Student: How does the starting design, a 68-residue minibinder, sit on its target, small nuclear ribonucleoprotein G?

The target sequence is: MVSTPELKRYMDKKVVLQINGSRKVAGTMRGFDLFLNVVLDDAVELLQEEGKTSPLGSPTVIRGNSIVSIESLETVV

The starting binder is: SALARRRTRRALRVLILALRDAKSKEEAISAYEMASRILERFVRREGVPVRPVMAEFRRAAEELLRQQ

Co-folded model of the target and the binder:
């Protein structure tokens, strides 16, 4: 489970969220709340076919209960 | 422009829905503060007047929370 302190490091970074159903969403993290709902800018769903994406828009809210993991596409300190 | 205003209204609607899952006053305040900051940044980027949008957001959030 991803916790709130870990999310602070991803603010304004490009991230990939793995969500339920083996789906992945990429976008720029703009915010989160205490329930790990996350708001992304310029979000796209990463489709299984290599290099294919489906746009989700800006802003996009990802429900915290759907998030399996978060990884950064940028260096976090 | 009409496109910027349409994107802004959609953003407002999306961010208001983030408040819907709050189970307590503390949760609702946390979600509101997050959504408010994000909406304001979005509106400034789109070049739409900020004050009217933020006022509408506040009214919508108050209405949503009153229903709880």
């Amino acid at each position: 489970m991803v916790s709130t302190p870990e999310l602070k490091r991803y603010m304004d970074k490009k991230v990939v969220l793995q969500i339920n159903g083996s789906r992945k969403v990429a976008g720029t993290m703009r915010g989160f709340d205490l329930f790990l709902n996350v708001v992304l800018d310029d979000a796209v769903e990463l489709l299984q076919e290599e290099g294919k994406t489906s746009p989700l828009g800006s802003p996009t809210v990802i429900r915290g209960n759907s998030i399996v993991s978060i990884e950064s596409l940028e260096t976090v300190v | 422009s009409a496109l910027a205003r349409r994107r802004t209204r959609r953003a407002l609607r999306v961010l208001i829905l983030a408040l819907r899952d709050a189970k307590s006053k503390e949760e609702a305040i946390s979600a509101y503060e997050m959504a408010s900051r994000i909406l304001e940044r979005f509106v400034r980027r789109e070049g739409v007047p900020v004050r009217p949008v933020m006022a509408e957001f506040r009214r919508a959030a108050e209405e949503l929370l009153r229903q709880q």

Tutor: Two helices lie across the target's strands and loops. On the binder's first helix, Ala11, Val14 and Leu15 gather around target Pro59, Ala18 meets target Val61, and Asp21 pairs with target Arg63. On the second, Glu27 rests against target Phe35, Met34 and Ile38 cover the patch around target Gly31 and Val39, and Arg41 and Arg45 form salt bridges. All structures and binding outcomes here come from computation, not from experiment.

Student: Each candidate builds on the incumbent, the best design so far. What happens with leucine 15 to valine, where the leucine touches target Val39 and Pro59?

Tutor: Predicted binding is reduced, and the starting design stays. No reliable pose emerges, but valine may be too short to span those two residues.

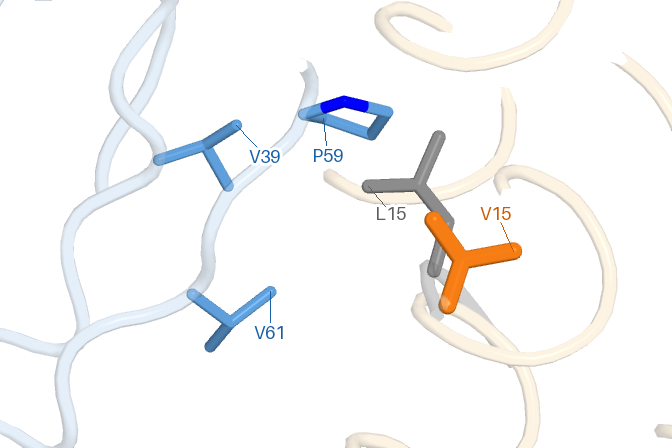
Leucine 15 to valine, with the old side chain gray, the new one orange, and target Val39, Pro59 and Val61 blue. The close-ups each come from a single predicted structure, whose polar contacts are dashed; some don't hold up in repeat predictions, and the text doesn't count them.

Student: On the second helix, Ser30 only grazes target Asp33 and Leu34. What about serine 30 to aspartate?

Tutor: That reduces predicted binding. The new contacts are uncertain, though a negative charge beside target Asp33 would probably be repelled.

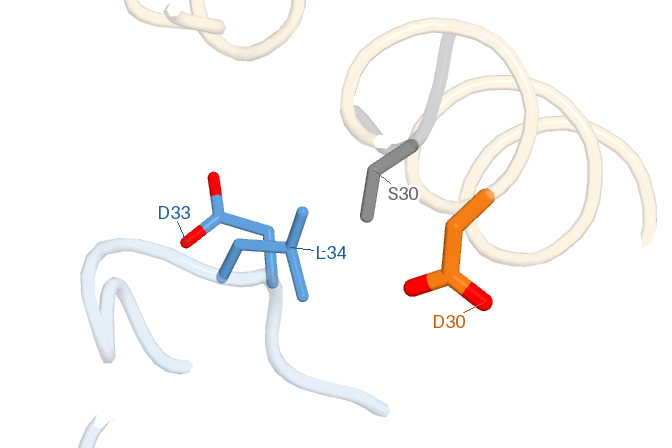
Serine 30 to aspartate, beside target Asp33 and Leu34.

Student: And alanine 11 to glutamate, where the alanine rests on target Pro59?

Tutor: Predicted binding is greatly reduced, with no dependable pose. A long, charged side chain likely fits badly where a methyl group meets the nonpolar proline ring.

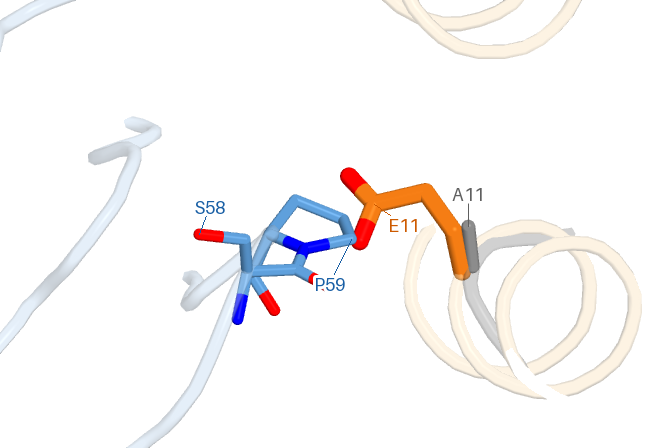
Alanine 11 to glutamate, laid onto the incumbent's pose near target Ser58 and Pro59.

Student: Binder Arg45 pairs with target Asp41 but lies near the similarly charged target Arg30. How does arginine 45 to isoleucine fare?

Tutor: It has reduced predicted binding and cannot be placed with confidence. Losing the salt bridge may cost more than easing the repulsion returns.

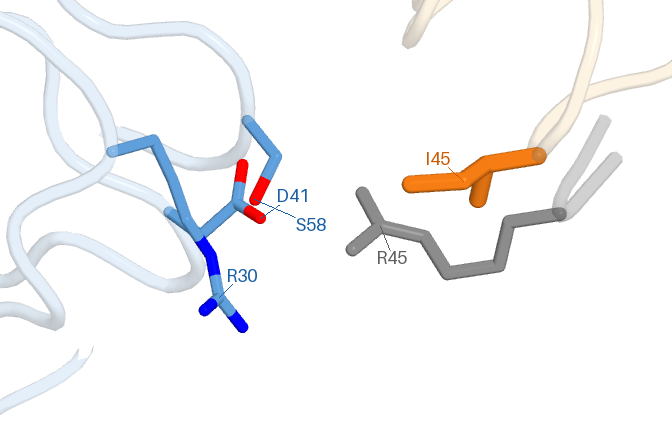
Arginine 45 to isoleucine, with target Arg30, Asp41 and Ser58.

Student: Back at the contact with target Pro59, what does alanine 11 to leucine do?

Tutor: Predicted binding is reduced, though less than with glutamate. The pose is unresolved, but together the two swaps suggest a tight space where bulk hurts and charge hurts further.

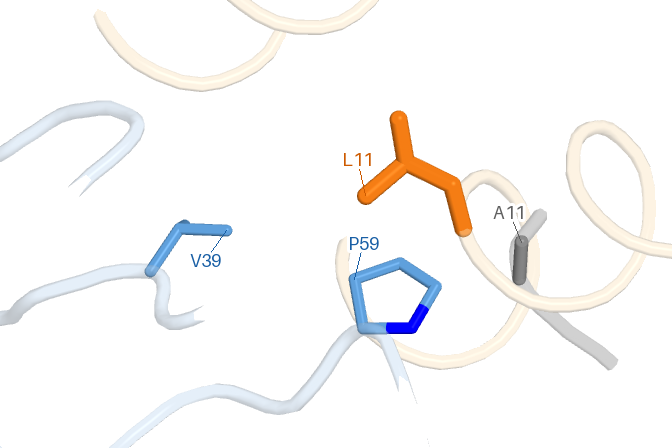
Alanine 11 to leucine, near target Val39 and Pro59.

Student: Binder Glu27 lies against target Phe35. What comes of glutamate 27 to leucine?

Tutor: The swap reduces predicted binding and leaves no trustworthy pose. Leucine usually suits an aromatic neighbour, so the packing alone doesn't explain this; the carboxylate may matter here.

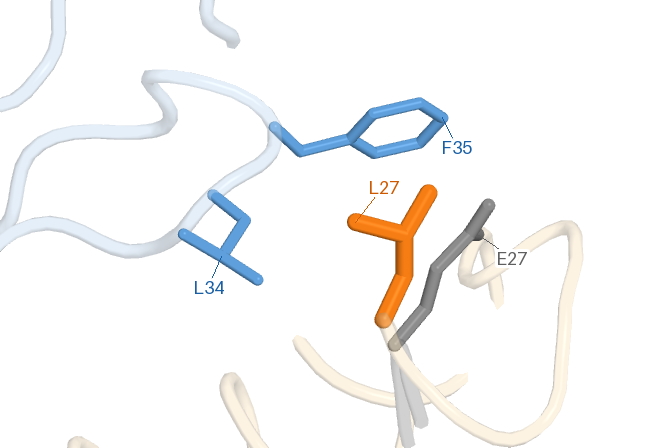
Glutamate 27 to leucine, beside target Leu34 and Phe35.

Student: What about isoleucine 38 to aspartate? The isoleucine covers target Arg30, Gly31 and Val39.

Tutor: Predicted binding is sharply reduced. There is no firm pose to inspect, but burying a charge against target Val39 is probably costly, even with an arginine nearby.

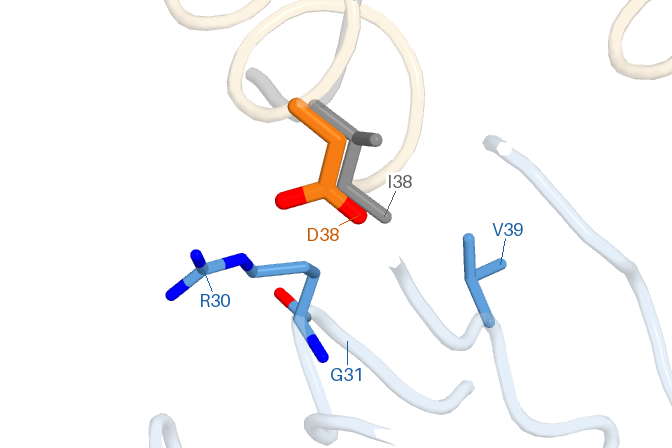
Isoleucine 38 to aspartate, laid onto the incumbent's pose by target Arg30, Gly31 and Val39.

Student: Binder Arg41 bridges to target Asp12 and sits close to target Arg30. Suppose the charge is reversed, arginine 41 to glutamate?

Tutor: Predicted binding is essentially unchanged, so arginine stays. The glutamate makes no lasting target contact. Perhaps the lost attraction and the lost repulsion roughly cancel.

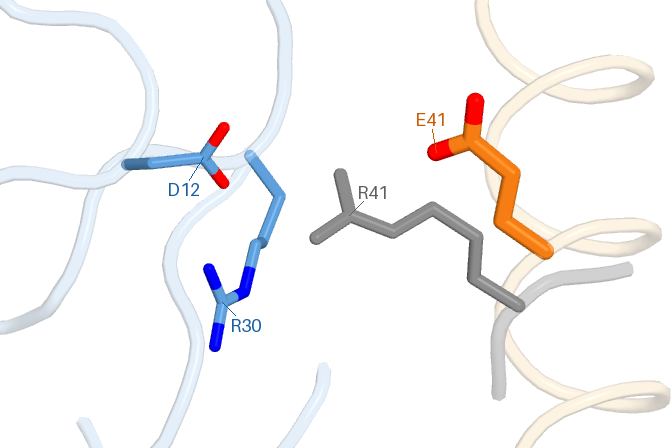
Arginine 41 to glutamate, with target Asp12 and Arg30.

Student: And serine 30 to arginine, at that light contact with target Asp33 and Leu34?

Tutor: Here predicted binding is greatly reduced, and the placement is uncertain. Since both charges lose to serine, the position seems to need something small and neutral.

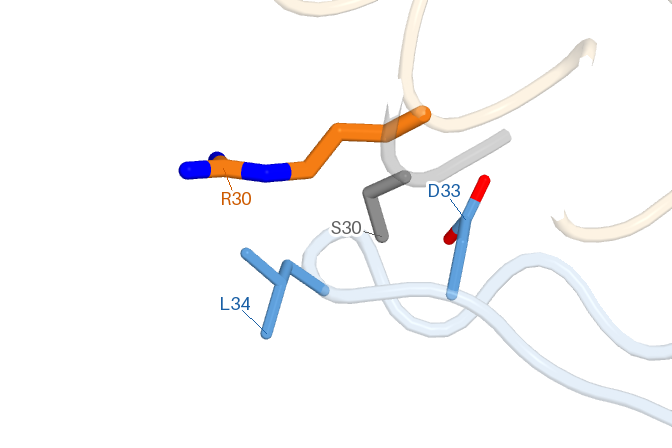
Serine 30 to arginine, beside target Asp33 and Leu34.

Student: Val14, on the first helix, leans on target Pro59. How does valine 14 to leucine do?

Tutor: It strongly reduces predicted binding. No convincing pose results; the longer side chain may hold the helix away from the proline.

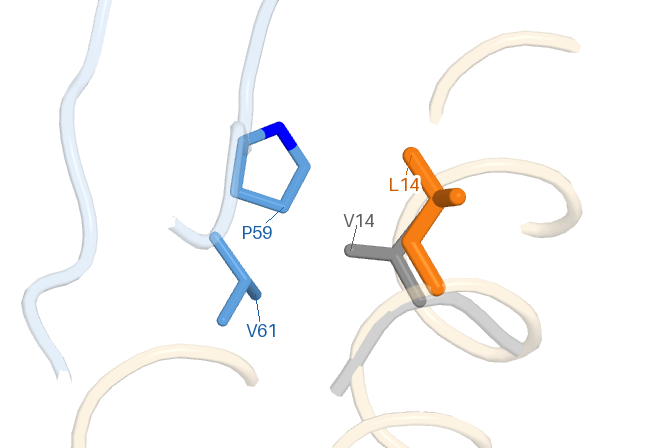
Valine 14 to leucine, near target Pro59 and Val61.

Student: Next door, what about leucine 15 to lysine, replacing the contact with target Val39 and Pro59?

Tutor: Predicted binding is reduced by a wide margin, again without a reliable pose. Taken with the valine result, this suggests the patch wants both reach and a nonpolar tip.

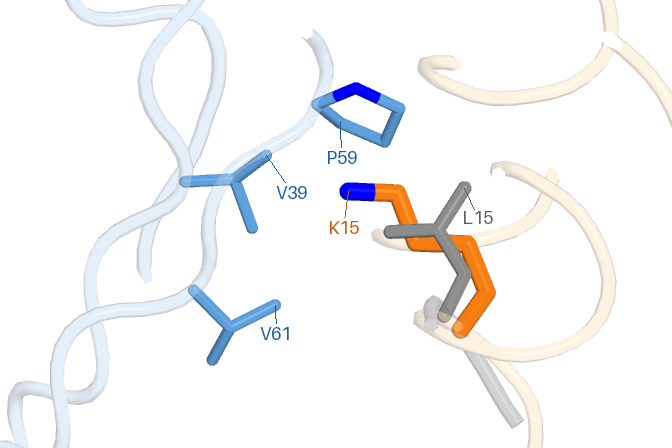
Leucine 15 to lysine, laid onto the incumbent's pose by target Val39, Pro59 and Val61.

Student: What happens with isoleucine 38 to valine, over target Arg30, Gly31 and Val39?

Tutor: Predicted binding is greatly improved, and this candidate becomes the incumbent. Valine still touches target Arg30 and Val39 but no longer Gly31, while the backbone of binder Asp21 gains a hydrogen bond to target Arg63. Trimming one carbon may let the binder settle better while keeping the nonpolar character that aspartate lacks.

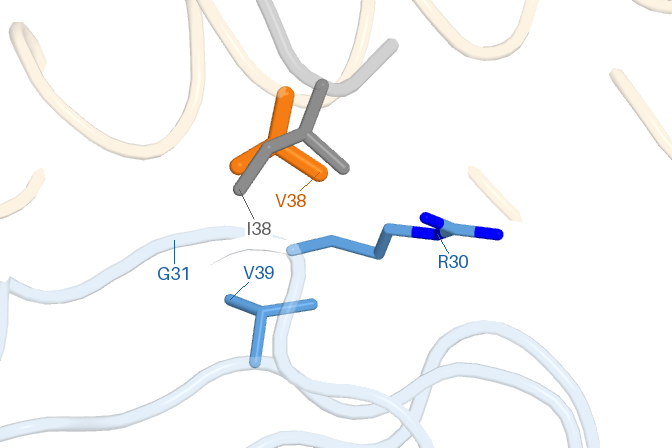
Isoleucine 38 to valine, with target Arg30, Gly31 and Val39.

Student: With Val38 in place, what about alanine 28 to leucine? That second-helix alanine has no regular contact with the target.

Tutor: Predicted binding is improved, so Leu28 is carried forward. The leucine has no regular target contact either, which leaves the gain unexplained by the interface. It might steady the binder's own fold.

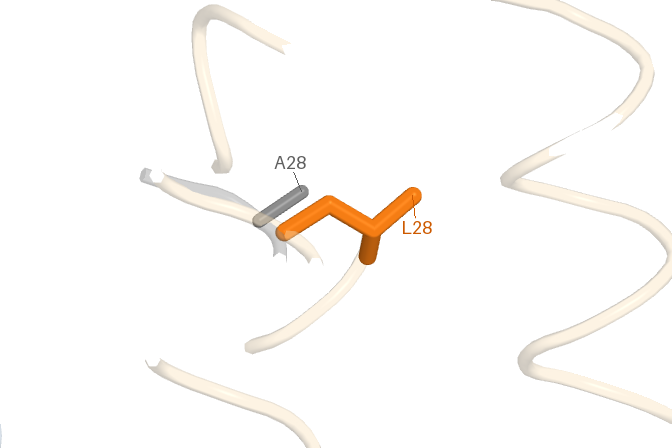
Alanine 28 to leucine, with no target residue close enough to draw.

Student: Lys23, in a binder loop, just brushes target Arg63. What does lysine 23 to glutamate give?

Tutor: About the same predicted binding, and the incumbent stands. Glu23 forms a salt bridge with target Arg63, and binder Glu27 gains a hydrogen bond to target Asn37. Competition from water may leave these bonds with little net value.

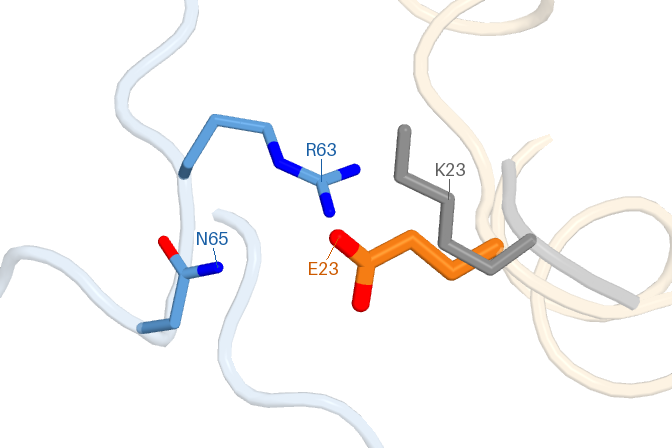
Lysine 23 to glutamate, near target Arg63 and Asn65.

Student: And valine 14 to tyrosine, where the valine meets target Pro59?

Tutor: Predicted binding is heavily reduced, and the contacts cannot be read with confidence. As with leucine, the likely trouble is too much bulk.

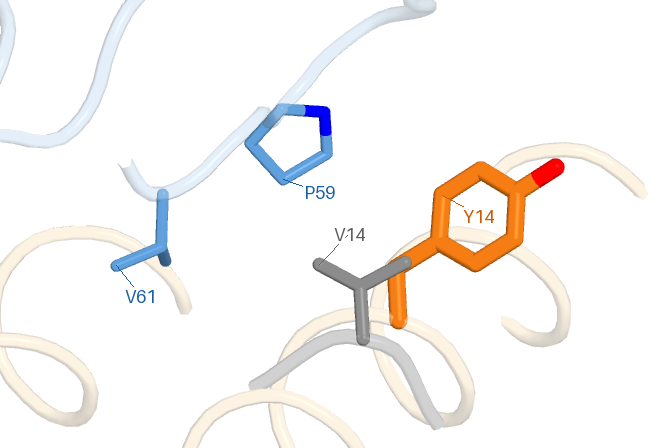
Valine 14 to tyrosine, near target Pro59 and Val61.

Student: Arg20, on the first helix, holds no steady contact with the target. How about arginine 20 to lysine?

Tutor: That leaves predicted binding effectively unchanged and is not kept. Lysine also stays clear of the target, which probably makes the two interchangeable.

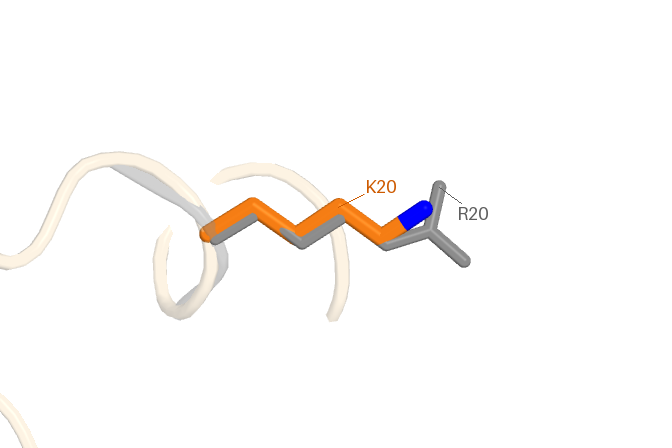
Arginine 20 to lysine, with no target residue within drawing range.

Student: Arg44, on the second helix, also lacks a stable target contact. What of arginine 44 to lysine?

Tutor: Predicted binding holds level, and arginine remains. The lysine finds no target partner and preserves the charge, so presumably little changes at the interface.

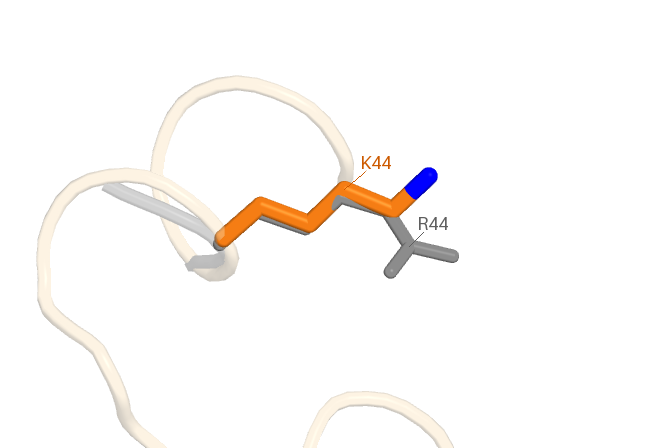
Arginine 44 to lysine, with no target residue near enough to show.

Student: In the incumbent, Asp21 rests against target Arg63. What follows from aspartate 21 to glutamate?

Tutor: Predicted binding is about unchanged, so aspartate stays. Glu21 lies against the same arginine and hydrogen-bonds to it through the binder's backbone. Either acid seems to serve.

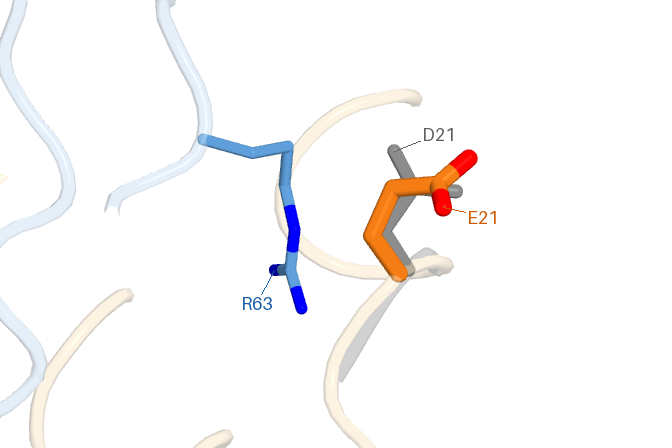
Aspartate 21 to glutamate, beside target Arg63.

Student: Ala31, on the second helix, scarcely reaches target Asp33. What about alanine 31 to serine?

Tutor: This improves predicted binding, and the swap is kept. Ser31 hydrogen-bonds to target Asp33 and Asn37, and binder Glu27 gains a hydrogen bond to that same asparagine. The hydroxyl probably helps by satisfying two polar groups with little added bulk.

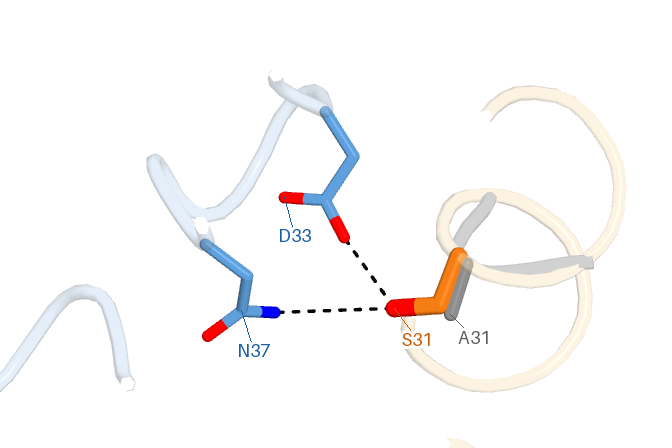
Alanine 31 to serine, with target Asp33 and Asn37.

Student: Which design comes out best overall?

Tutor: The one combining isoleucine 38 to valine, alanine 28 to leucine and alanine 31 to serine. Its predicted binding is greatly improved over the start, and its interface is modelled with confidence.

Its sequence is: SALARRRTRRALRVLILALRDAKSKEELISSYEMASRVLERFVRREGVPVRPVMAEFRRAAEELLRQQ

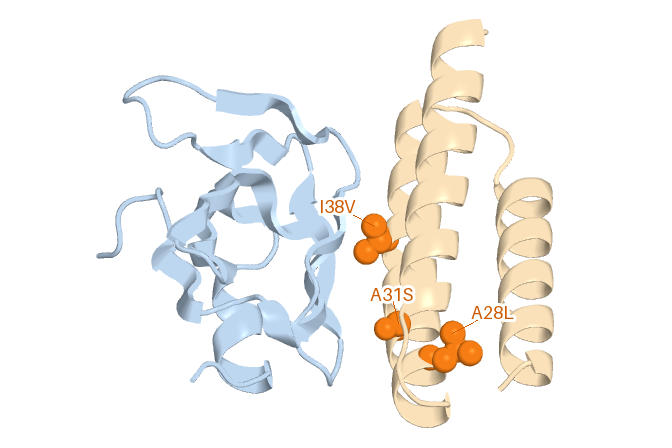
The whole final complex, with the target pale blue, the binder pale orange, and side chains that differ from the start as orange spheres.

Student: So what does this target want from a binder?

Tutor: The predictions favor closely sized nonpolar side chains around target Pro59: alanine at binder position 11, valine at 14 and leucine at 15. Over target Val39 they favor valine at 38. Binder Met34 shares that patch, Phe42 meets target Ser58 and Pro59, Ala18 meets target Val61, and Arg10 hydrogen-bonds to the target backbone, though no swap tests those four.

Near target Asp33, the preference is for small, neutral, polar residues, with binder Ser30 bonding to the backbone of target Leu34 and Ser31 to target Asp33 and Asn37. The predictions also favor keeping binder Glu27, which reaches target Phe35, Asn37 and Arg63, keeping binder Arg45 opposite target Asp41, and placing leucine at 28, off the interface.

They argue against extra bulk at binder positions 11, 14 and 30, a shorter side chain at 15, and charge at 11, 15, 30 or 38. The swaps at 20, 21, 23, 41 and 44 make little difference, even when a salt bridge comes or goes, so an added contact does not by itself mean improved predicted binding.